Designing a minibinder against an SMI1/KNR4 family protein

The surface our binder covers is made largely of loops, with acidic side chains lying beside exposed aromatic and nonpolar ones. It belongs to an SMI1/KNR4 family protein from Cystobacterineae, and the binder is a helical miniprotein of 65 residues. All structures and outcomes here are computed predictions, and none comes from an assay.

Target sequence, possibly one domain of the protein: MARYTVRLDTVPTGHSLPPLLADFGKWLGTKTYGSLGYFELSATEVPREWNPEVAERLQRDAVCFLNLPDGSLLALLRFDAEAPPAVVLLGSEGEARTVSSSLEGLLHAIAGGNTDLSDIDEDGDGRQALSDWLDETGVDVPDVADAPDFKVYLAGGA

Starting binder: SNFSDEEIAIFLRKVDRSLERVPDEHFEQIAAFLRRMARREGGGEPEAARYLEERLAEKRRRIYQ

Structure prediction before any mutation:
């Protein structure tokens, strides 16, 4: 019975991960692969080839943390140096969008089955376990303004 | 037409990557995900759906032969 792959202990230079992501990774590493979908957690530098025109800016402002089965990546992106990071999609075929205004929001969306990023059906036991963990840990969706569209960030980076 | 040849090729590359990365024991679950993705991508186009089902049928035969 395979567990989730979690490689969050080595972080790209110049970045730090939110403590919540480390805590989620420890929890996720104890779970059966597939119970929340078919993804892996890995802290990596944004690949320059994904968008070469803005690669330096994007590598500075974002760190990838989740690999999807279709080759797409999720990253934590600071739209504003003083704001908490949002979650953005770096699509394997160049798709770009803001997935959630916060890591907390992403985790709650996964638990609720409200994301296209999960393969778990709506009644899966993995989602209930995540919901229970979020409640026990006290993870709440922050009351913050919606993050901008990732495409706006990319256009501004030229 | 609805999908271009390039859009179909992009979709099928994502299908192939997903089928390669997910263990065979989870095949039916990843197949359901790929069908949802095809509908979400605006792909109500019969050609894209047909190509997906051909890939799934081929993979299923290999798993259960």
């Amino acid at each position: 019975m395979a567990r989730y792959t979690v490689r969050l202990d080595t972080v790209p230079t110049g970045h730090s991960l939110p403590p919540l992501l480390a805590d989620f990774g420890k929890w996720l590493g104890t779970k059966t692969y597939g119970s929340l979908g078919y993804f892996e957690l890995s802290a990596t530098e944004v690949p320059r080839e994904w968008n070469p025109e803005v690669a330096e800016r994007l590598q500075r402002d974002a760190v990838c943390f989740l690999n999807l089965p279709d080759g797409s990546l999720l990253a934590l992106l600071r739209f504003d140096a003083e704001a908490p990071p949002a979650v953005v999609l770096l699509g394997s075929e160049g798709e770009a969008r803001t997935v959630s205004s916060s890591l907390e929001g992403l985790l709650h969306a996964i638990a609720g089955g409200n994301t296209d990023l999960s393969d778990i059906d709506e009644d899966g036991d993995g989602r209930q376990a995540l919901s229970d963990w979020l409640d026990e840990t006290g993870v709440d969706v922050p009351d913050v303004a919606d993050a901008p569209d990732f495409k706006v960030y990319l256009a501004g980076g030229a | 037409s609805n999908f271009s040849d390039e859009e179909i090729a992009i979709f099928l590359r994502k299908v192939d990557r997903s089928l390669e990365r997910v263990p065979d024991e989870h095949f039916e679950q990843i197949a359901a995900f790929l069908r949802r993705m095809a509908r979400r991508e605006g792909g109500g186009e019969p050609e894209a759906a047909r190509y997906l089902e051909e890939r799934l049928a081929e993979k299923r035969r290999r798993i259960y032969q």

At the outset, the binder's first helix lies along target P69, D70, S92 and E93, while its second helix meets target Y38, S118 and D119. Each mutant is built on the current lead, meaning the best design so far, and is compared with it. The starting binder is our first lead.

We begin with H26→D. This histidine of the second helix rests against target Y38 and hydrogen-bonds to it. Here's what the mutation does to this binder: it lowers predicted affinity. The mutant has no reliable docked position. Aspartate probably cannot replace the ring's contact, and it brings negative charge to an acidic target. We keep H26.

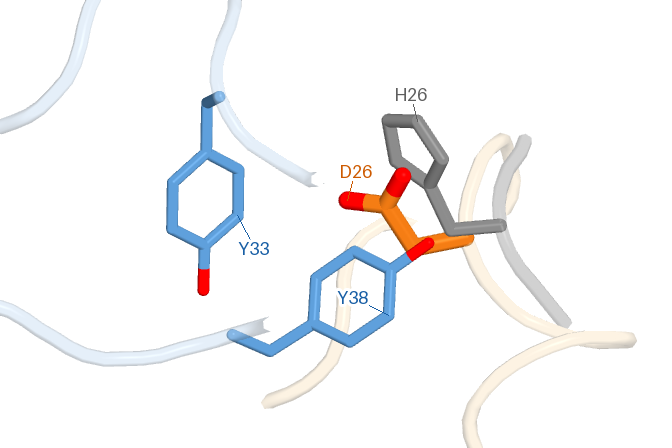
H26→D near target Y33 and Y38, overlaid on the earlier pose, with the old side chain gray, the new one orange and target residues blue. The close-ups each come from a single predicted structure, whose polar contacts are dashed; some don't hold up in repeat predictions, and the text doesn't count them.

Next is Q29→E/R36→A, both in the second helix. Q29 lies against target Y38, and R36 only grazes target D119. Taken together, the mutations appear to favor binding strongly in the model. The binder shifts, placing E29 against target Y33 and A36 just within reach of target E122. Binder R17, S18 and R21 gain contacts with target S92, P69 and G71, respectively, while binder K14 leaves target E93 and E95 and binder V22 leaves target Y38. The new seating may explain the gain, but this mutant cannot tell us which mutation is responsible. It becomes the current lead.

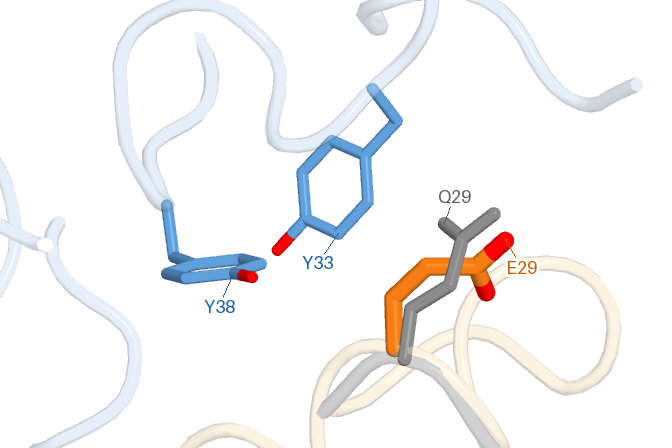
Q29→E with target Y33 and Y38, the old binder overlaid on the new pose.

Now consider F33→R in the second helix, where the binder's phenylalanine lies against target Y38, D119 and E122. With this mutation, the modelled complex seems more loosely bound. Arginine keeps those neighbors and adds salt bridges to both acids, yet the lead stays ahead. Exposed salt bridges must compete with water, and they may be worth less here than a nonpolar ring.

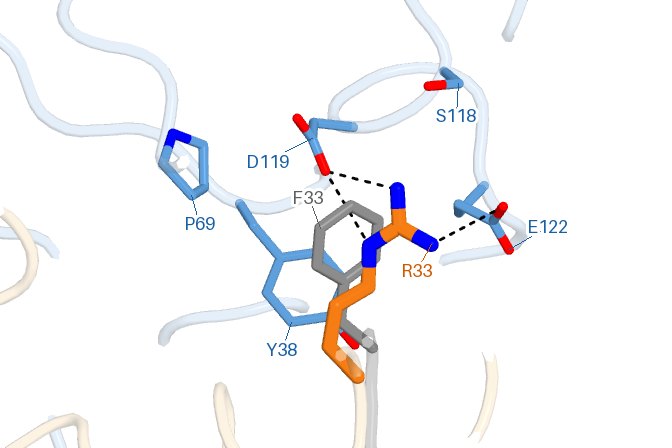
F33→R among target Y38, D119 and E122.

R13→K alters a first-helix residue that forms a salt bridge with target E93. The mutation sharply lowers predicted affinity, and the binder no longer settles convincingly on the target. Since the charge is unchanged, the likely issue is geometry: arginine reaches farther and can engage a carboxylate with paired hydrogen bonds. R13 stays.

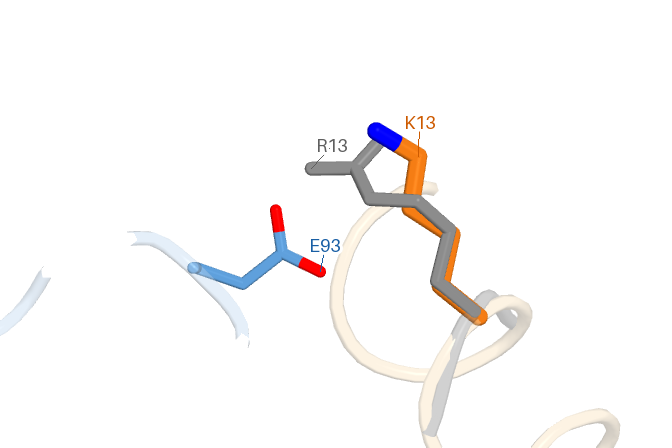
R13→K beside target E93.

In K14→D/F33→Y, the first-helix lysine touches target D70, and the phenylalanine sits against target Y38, D119 and E122. As a pair, the mutations appear to disfavor binding strongly in the prediction. No dependable pose emerges. Aspartate could be repelled by target D70, and the added hydroxyl could crowd the ring's site, but we cannot separate these effects. Neither mutation is kept.

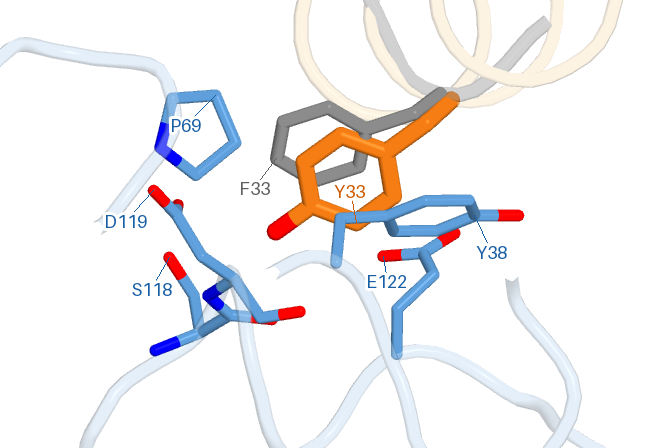
F33→Y overlaid on the earlier pose, near target Y38, D119 and E122.

I30→M changes a second-helix residue in contact with target Y33, Y38 and P69. With it, the computed complex seems more tightly bound. Methionine retains only the contact with P69, and binder S18 loses its hydrogen bond to that proline's backbone, so the contacts do not explain the gain. Perhaps a flexible, unbranched side chain fits more easily, and methionine also suits a helix well. This mutant is the new lead.

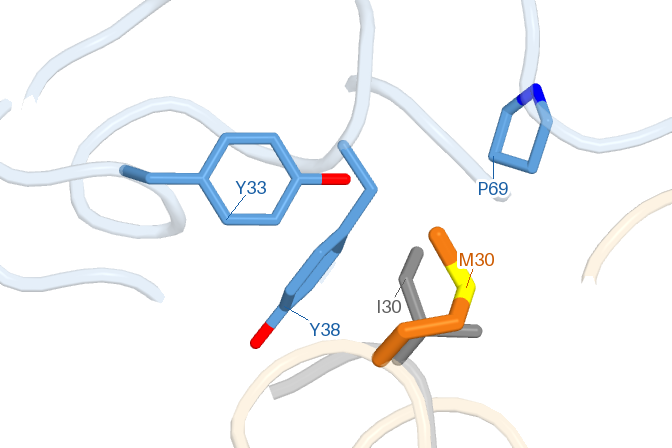
I30→M with target Y33, Y38 and P69.

We return to the histidine with H26→I. In the current lead it hydrogen-bonds to the backbone of target R3 and leans on target Y33. Here's what isoleucine does: it greatly lowers predicted affinity. The model cannot place this mutant with any assurance. Both aspartate and isoleucine have now fallen short, suggesting that the site suits a ring that can also donate a hydrogen bond. H26 remains.

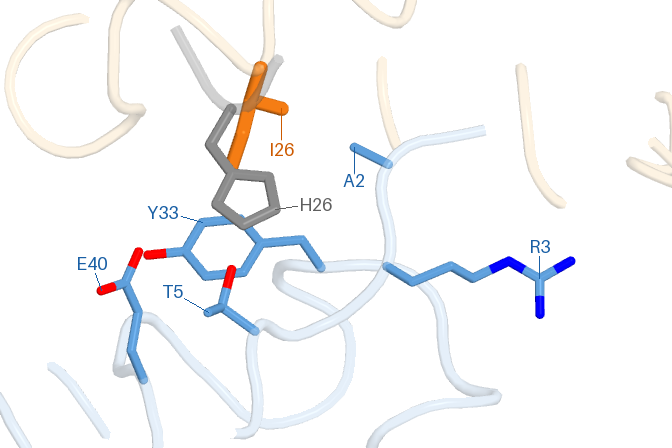
H26→I near target R3 and Y33.

I10→K/R17→I acts on the first helix. I10 touches target E93, while R17 lies against target D70 and S92, hydrogen-bonds to S92 and forms a salt bridge with E93. Together, the mutations appear to disfavor binding in the model. K10 finds a salt bridge with target E95, but I17 keeps only the D70 contact, and binder K14 moves off D70. The new ion pair probably fails to repay the lost arginine interactions, although neither mutation is tested alone. The lead is unchanged.

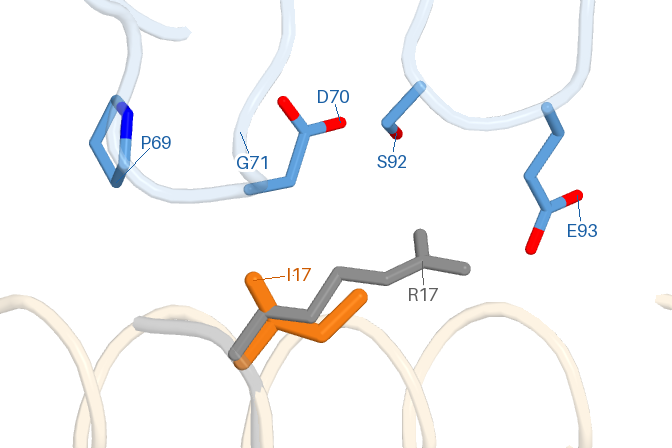
R17→I with target D70, S92 and E93.

R17→Y changes only that arginine, with its links to target D70, S92 and E93. The predicted complex seems far more loosely bound, and its arrangement is uncertain. Tyrosine can hydrogen-bond, but it is rigid and uncharged, so it presumably cannot serve this acidic site as arginine does. We retain R17.

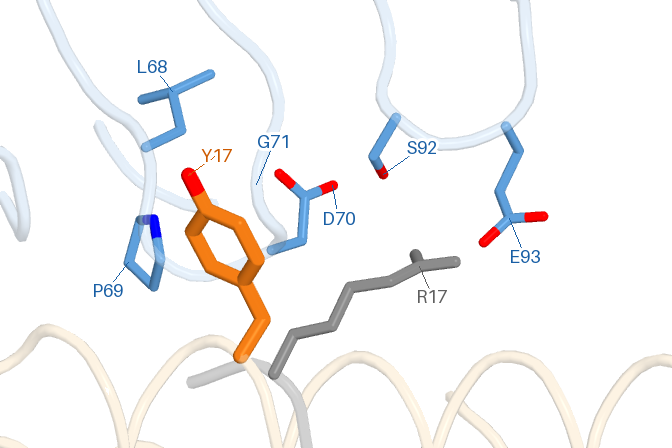
R17→Y near target D70, S92 and E93.

R21→L lies at the end of the first helix, where the arginine rests on target G71. The mutation lowers predicted affinity by a wide margin. Leucine only brushes G71, and binder H26 gains a hydrogen bond to target E40. Shorter reach or lost positive charge might matter, but these small contact changes hardly explain so large a drop. R21 stays.

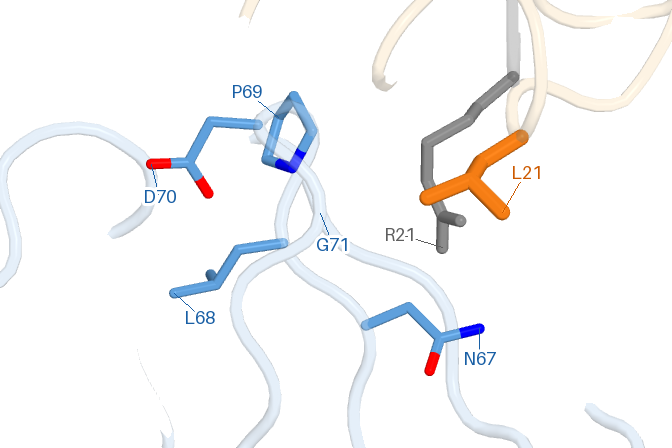
R21→L beside the target segment from N67 to G71.

I10→E/R13→G changes two residues facing target E93, the isoleucine touching it and the arginine forming a salt bridge. Taken jointly, they appear to disfavor computed binding heavily. The mutant finds no credible binding position. It removes a positive charge, adds a negative one near target E93 and E95, and puts flexible glycine in a helix, any of which could contribute. We carry neither forward.

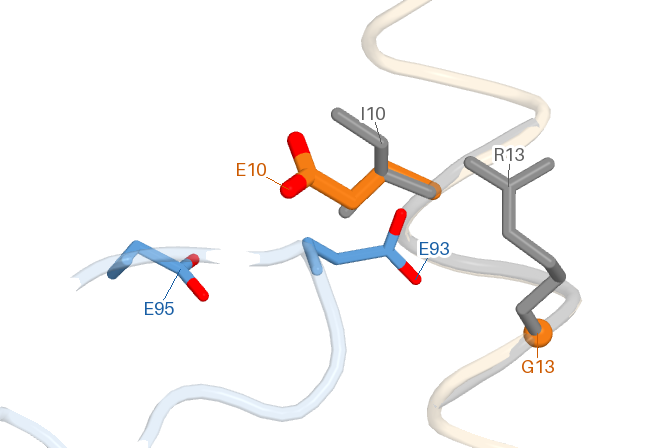
I10→E/R13→G overlaid on the earlier pose, with target E93 and E95.

A36→R restores the starting residue where alanine makes only glancing contact with target E122. With this mutation, the modelled complex seems more tightly bound. Arginine forms a salt bridge with E122 and a hydrogen bond to target Y38, and binder E29 now also lies against Y38 and hydrogen-bonds to it. The long side chain seems to complete a polar network around the tyrosine. This hints that the earlier paired gain came from Q29→E, though the background has since changed. The mutant becomes the current lead.

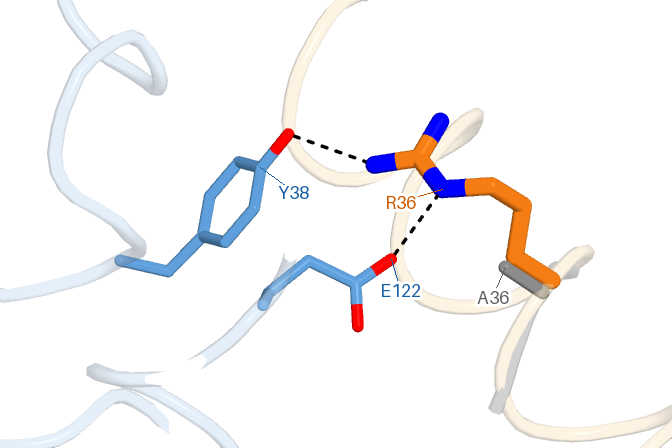
A36→R with target Y38 and E122.

P23→R is in the loop between the first two helices, where proline touches target E40. The mutation leaves predicted affinity about the same. Arginine lies against target T5 and hydrogen-bonds to it, but also approaches the like charge of target R7. Gain and cost may cancel, and we keep P23.

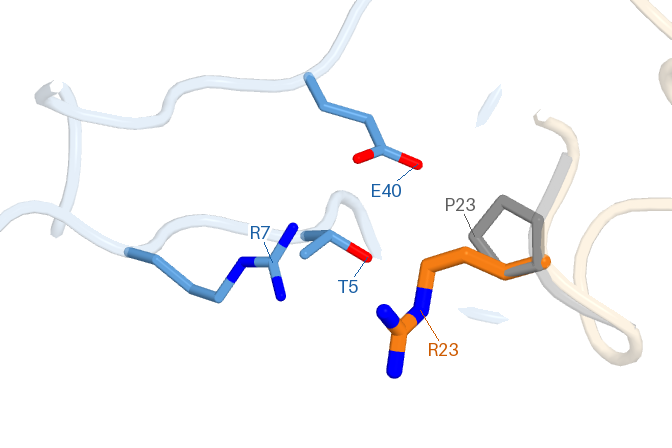
P23→R among target T5, R7 and E40.

I63→V is in the third helix, at a position with no lasting target contact. Taken on its own, it appears binding-neutral in the model. Valine makes no steady contact either, so trimming a carbon here probably goes unnoticed at the interface. The lead keeps I63.

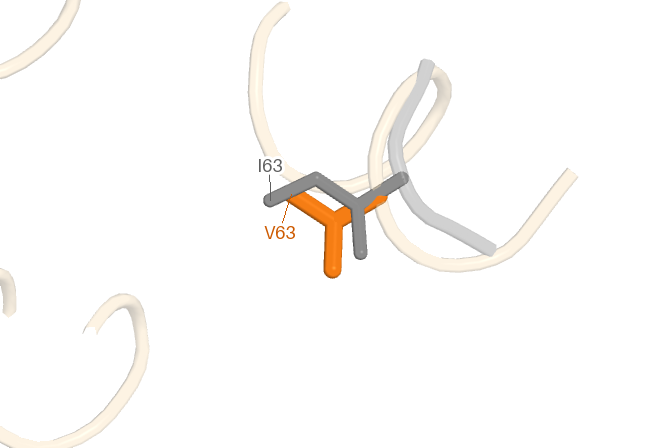
I63→V, with no target residue close enough to draw.

M30→Y replaces the methionine that rests on target P69. The computed complex seems much more loosely bound. Tyrosine touches target Y38 and P69 and hydrogen-bonds to target D119, but its neighbors rearrange. Binder K14 trades its salt bridge with D119 for ones with target D70 and E95, and binder R21 reaches P69. Binder P23 leaves target E40, and binder H26 loses its bond to the target R3 backbone. The bulky ring probably disturbs the overall fit, so M30 stays.

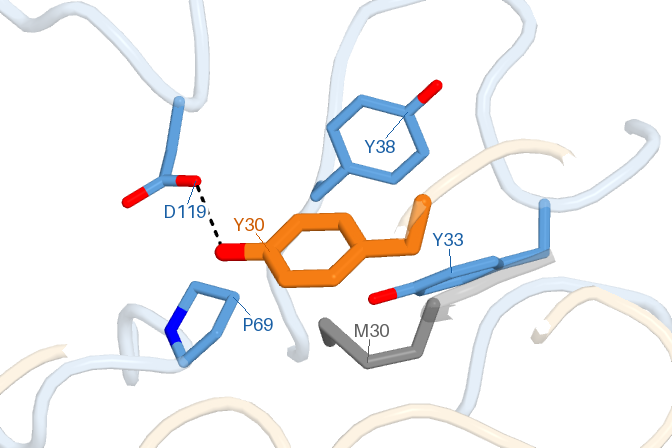
M30→Y with target Y38, P69 and D119.

R17→V/R36→H changes an arginine in each contacting helix. R17 engages target D70, S92 and E93, and R36 engages target Y38 and E122. Here's what the pair does: it greatly lowers predicted affinity. V17 touches only D70, and H36 holds E122 by a hydrogen bond in place of the salt bridge. Binder E29 loses Y38, although binder S18 regains its bond to the target P69 backbone. Both losses of charge plausibly contribute, and we keep both arginines.

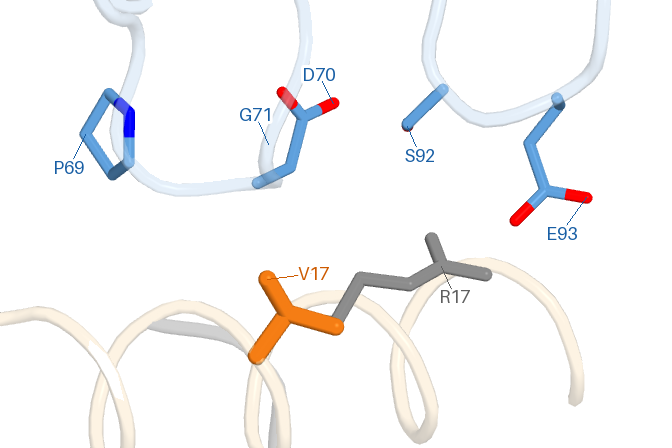
R17→V with target D70, S92 and E93.

In E29→V/F33→Q, the glutamate lies against target Y33 and Y38 and hydrogen-bonds to Y38, while the phenylalanine contacts target Y38, D119 and E122. Together, the mutations appear to disfavor binding strongly in the prediction. V29 touches both tyrosines but lacks the hydrogen bond. Q33 keeps Y38 and E122 and hydrogen-bonds to D119, which loses its salt bridge with binder K14. Binder M30 gains contact with both tyrosines. Losing the glutamate's bond or the aromatic ring could account for the result, and the lead stands.

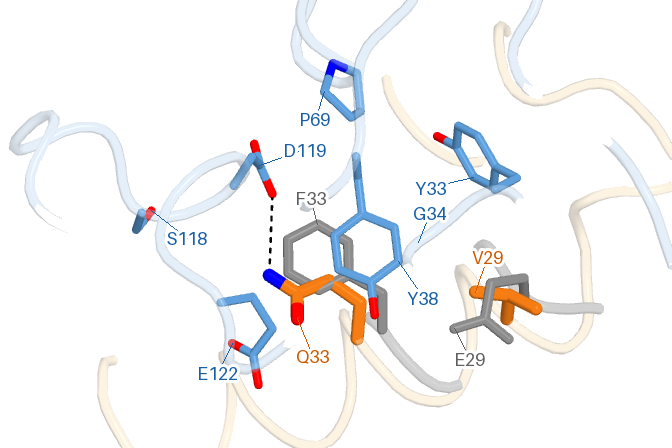
E29→V/F33→Q with target Y33, Y38, D119 and E122.

We revisit R21→L, now in a lead carrying R36, with R21 still resting on target G71. This time the modelled complex seems about as tightly bound. Leucine skims target P69, D70 and G71, and binder R17 gains a hydrogen bond to the D70 backbone. That bond, or the extra hold from R36, may offset the loss. A mutation's effect can thus depend on its background. The lead keeps R21.

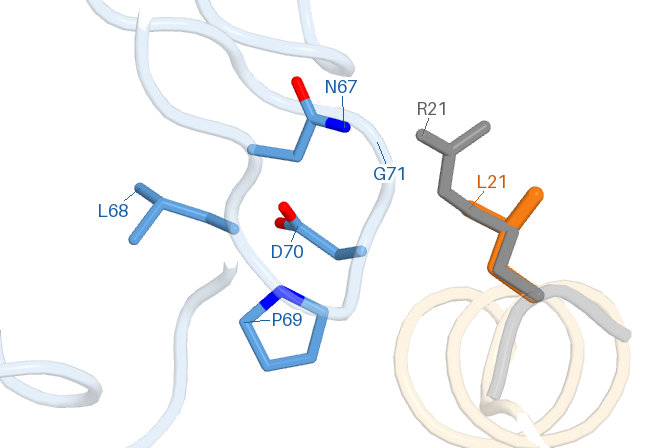
R21→L with target P69, D70 and G71.

The best design overall is the lead obtained with A36→R. It differs from the start only by Q29→E/I30→M, is predicted to bind far better, and has a confidently modelled interface.

Final binder: SNFSDEEIAIFLRKVDRSLERVPDEHFEEMAAFLRRMARREGGGEPEAARYLEERLAEKRRRIYQ

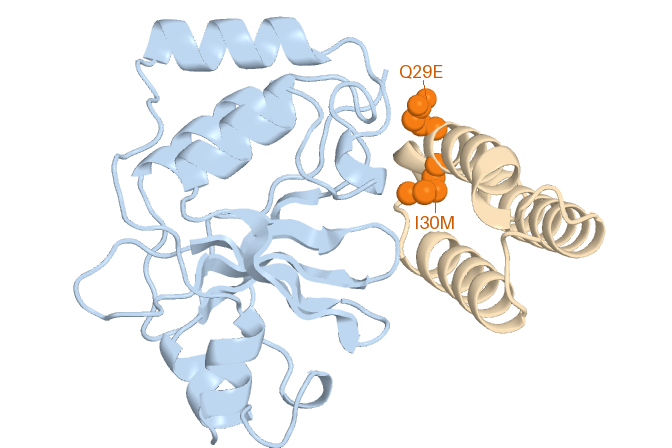
The final complex, with the target pale blue, the binder pale orange and the side chains that differ from the start as orange spheres.

What does this target want? On the binder's first helix, the predictions favor arginines at 13 and 17, which pair with target E93, with R17 also bonding to target S92. Binder K14 sits by target D70 and D119, though its role is never isolated. On the second helix, they favor histidine at 26 for the target R3 backbone and Y33, flexible methionine at 30 against target P69, and phenylalanine at 33 beside target Y38. They also favor arginine at 36 for target Y38 and E122, and probably glutamate at 29 to bond with Y38. Binder positions 23 and 63 tolerate the changes tried, while 21 does so only in one background.

The predictions argue against replacing R13, R17 or H26, even by lysine at 13, against a bulky ring at 30, and, less directly, against acids at 10 or 14 facing the target's own. They also give no support to trading a well-fitted nonpolar side chain for extra salt bridges or hydrogen bonds.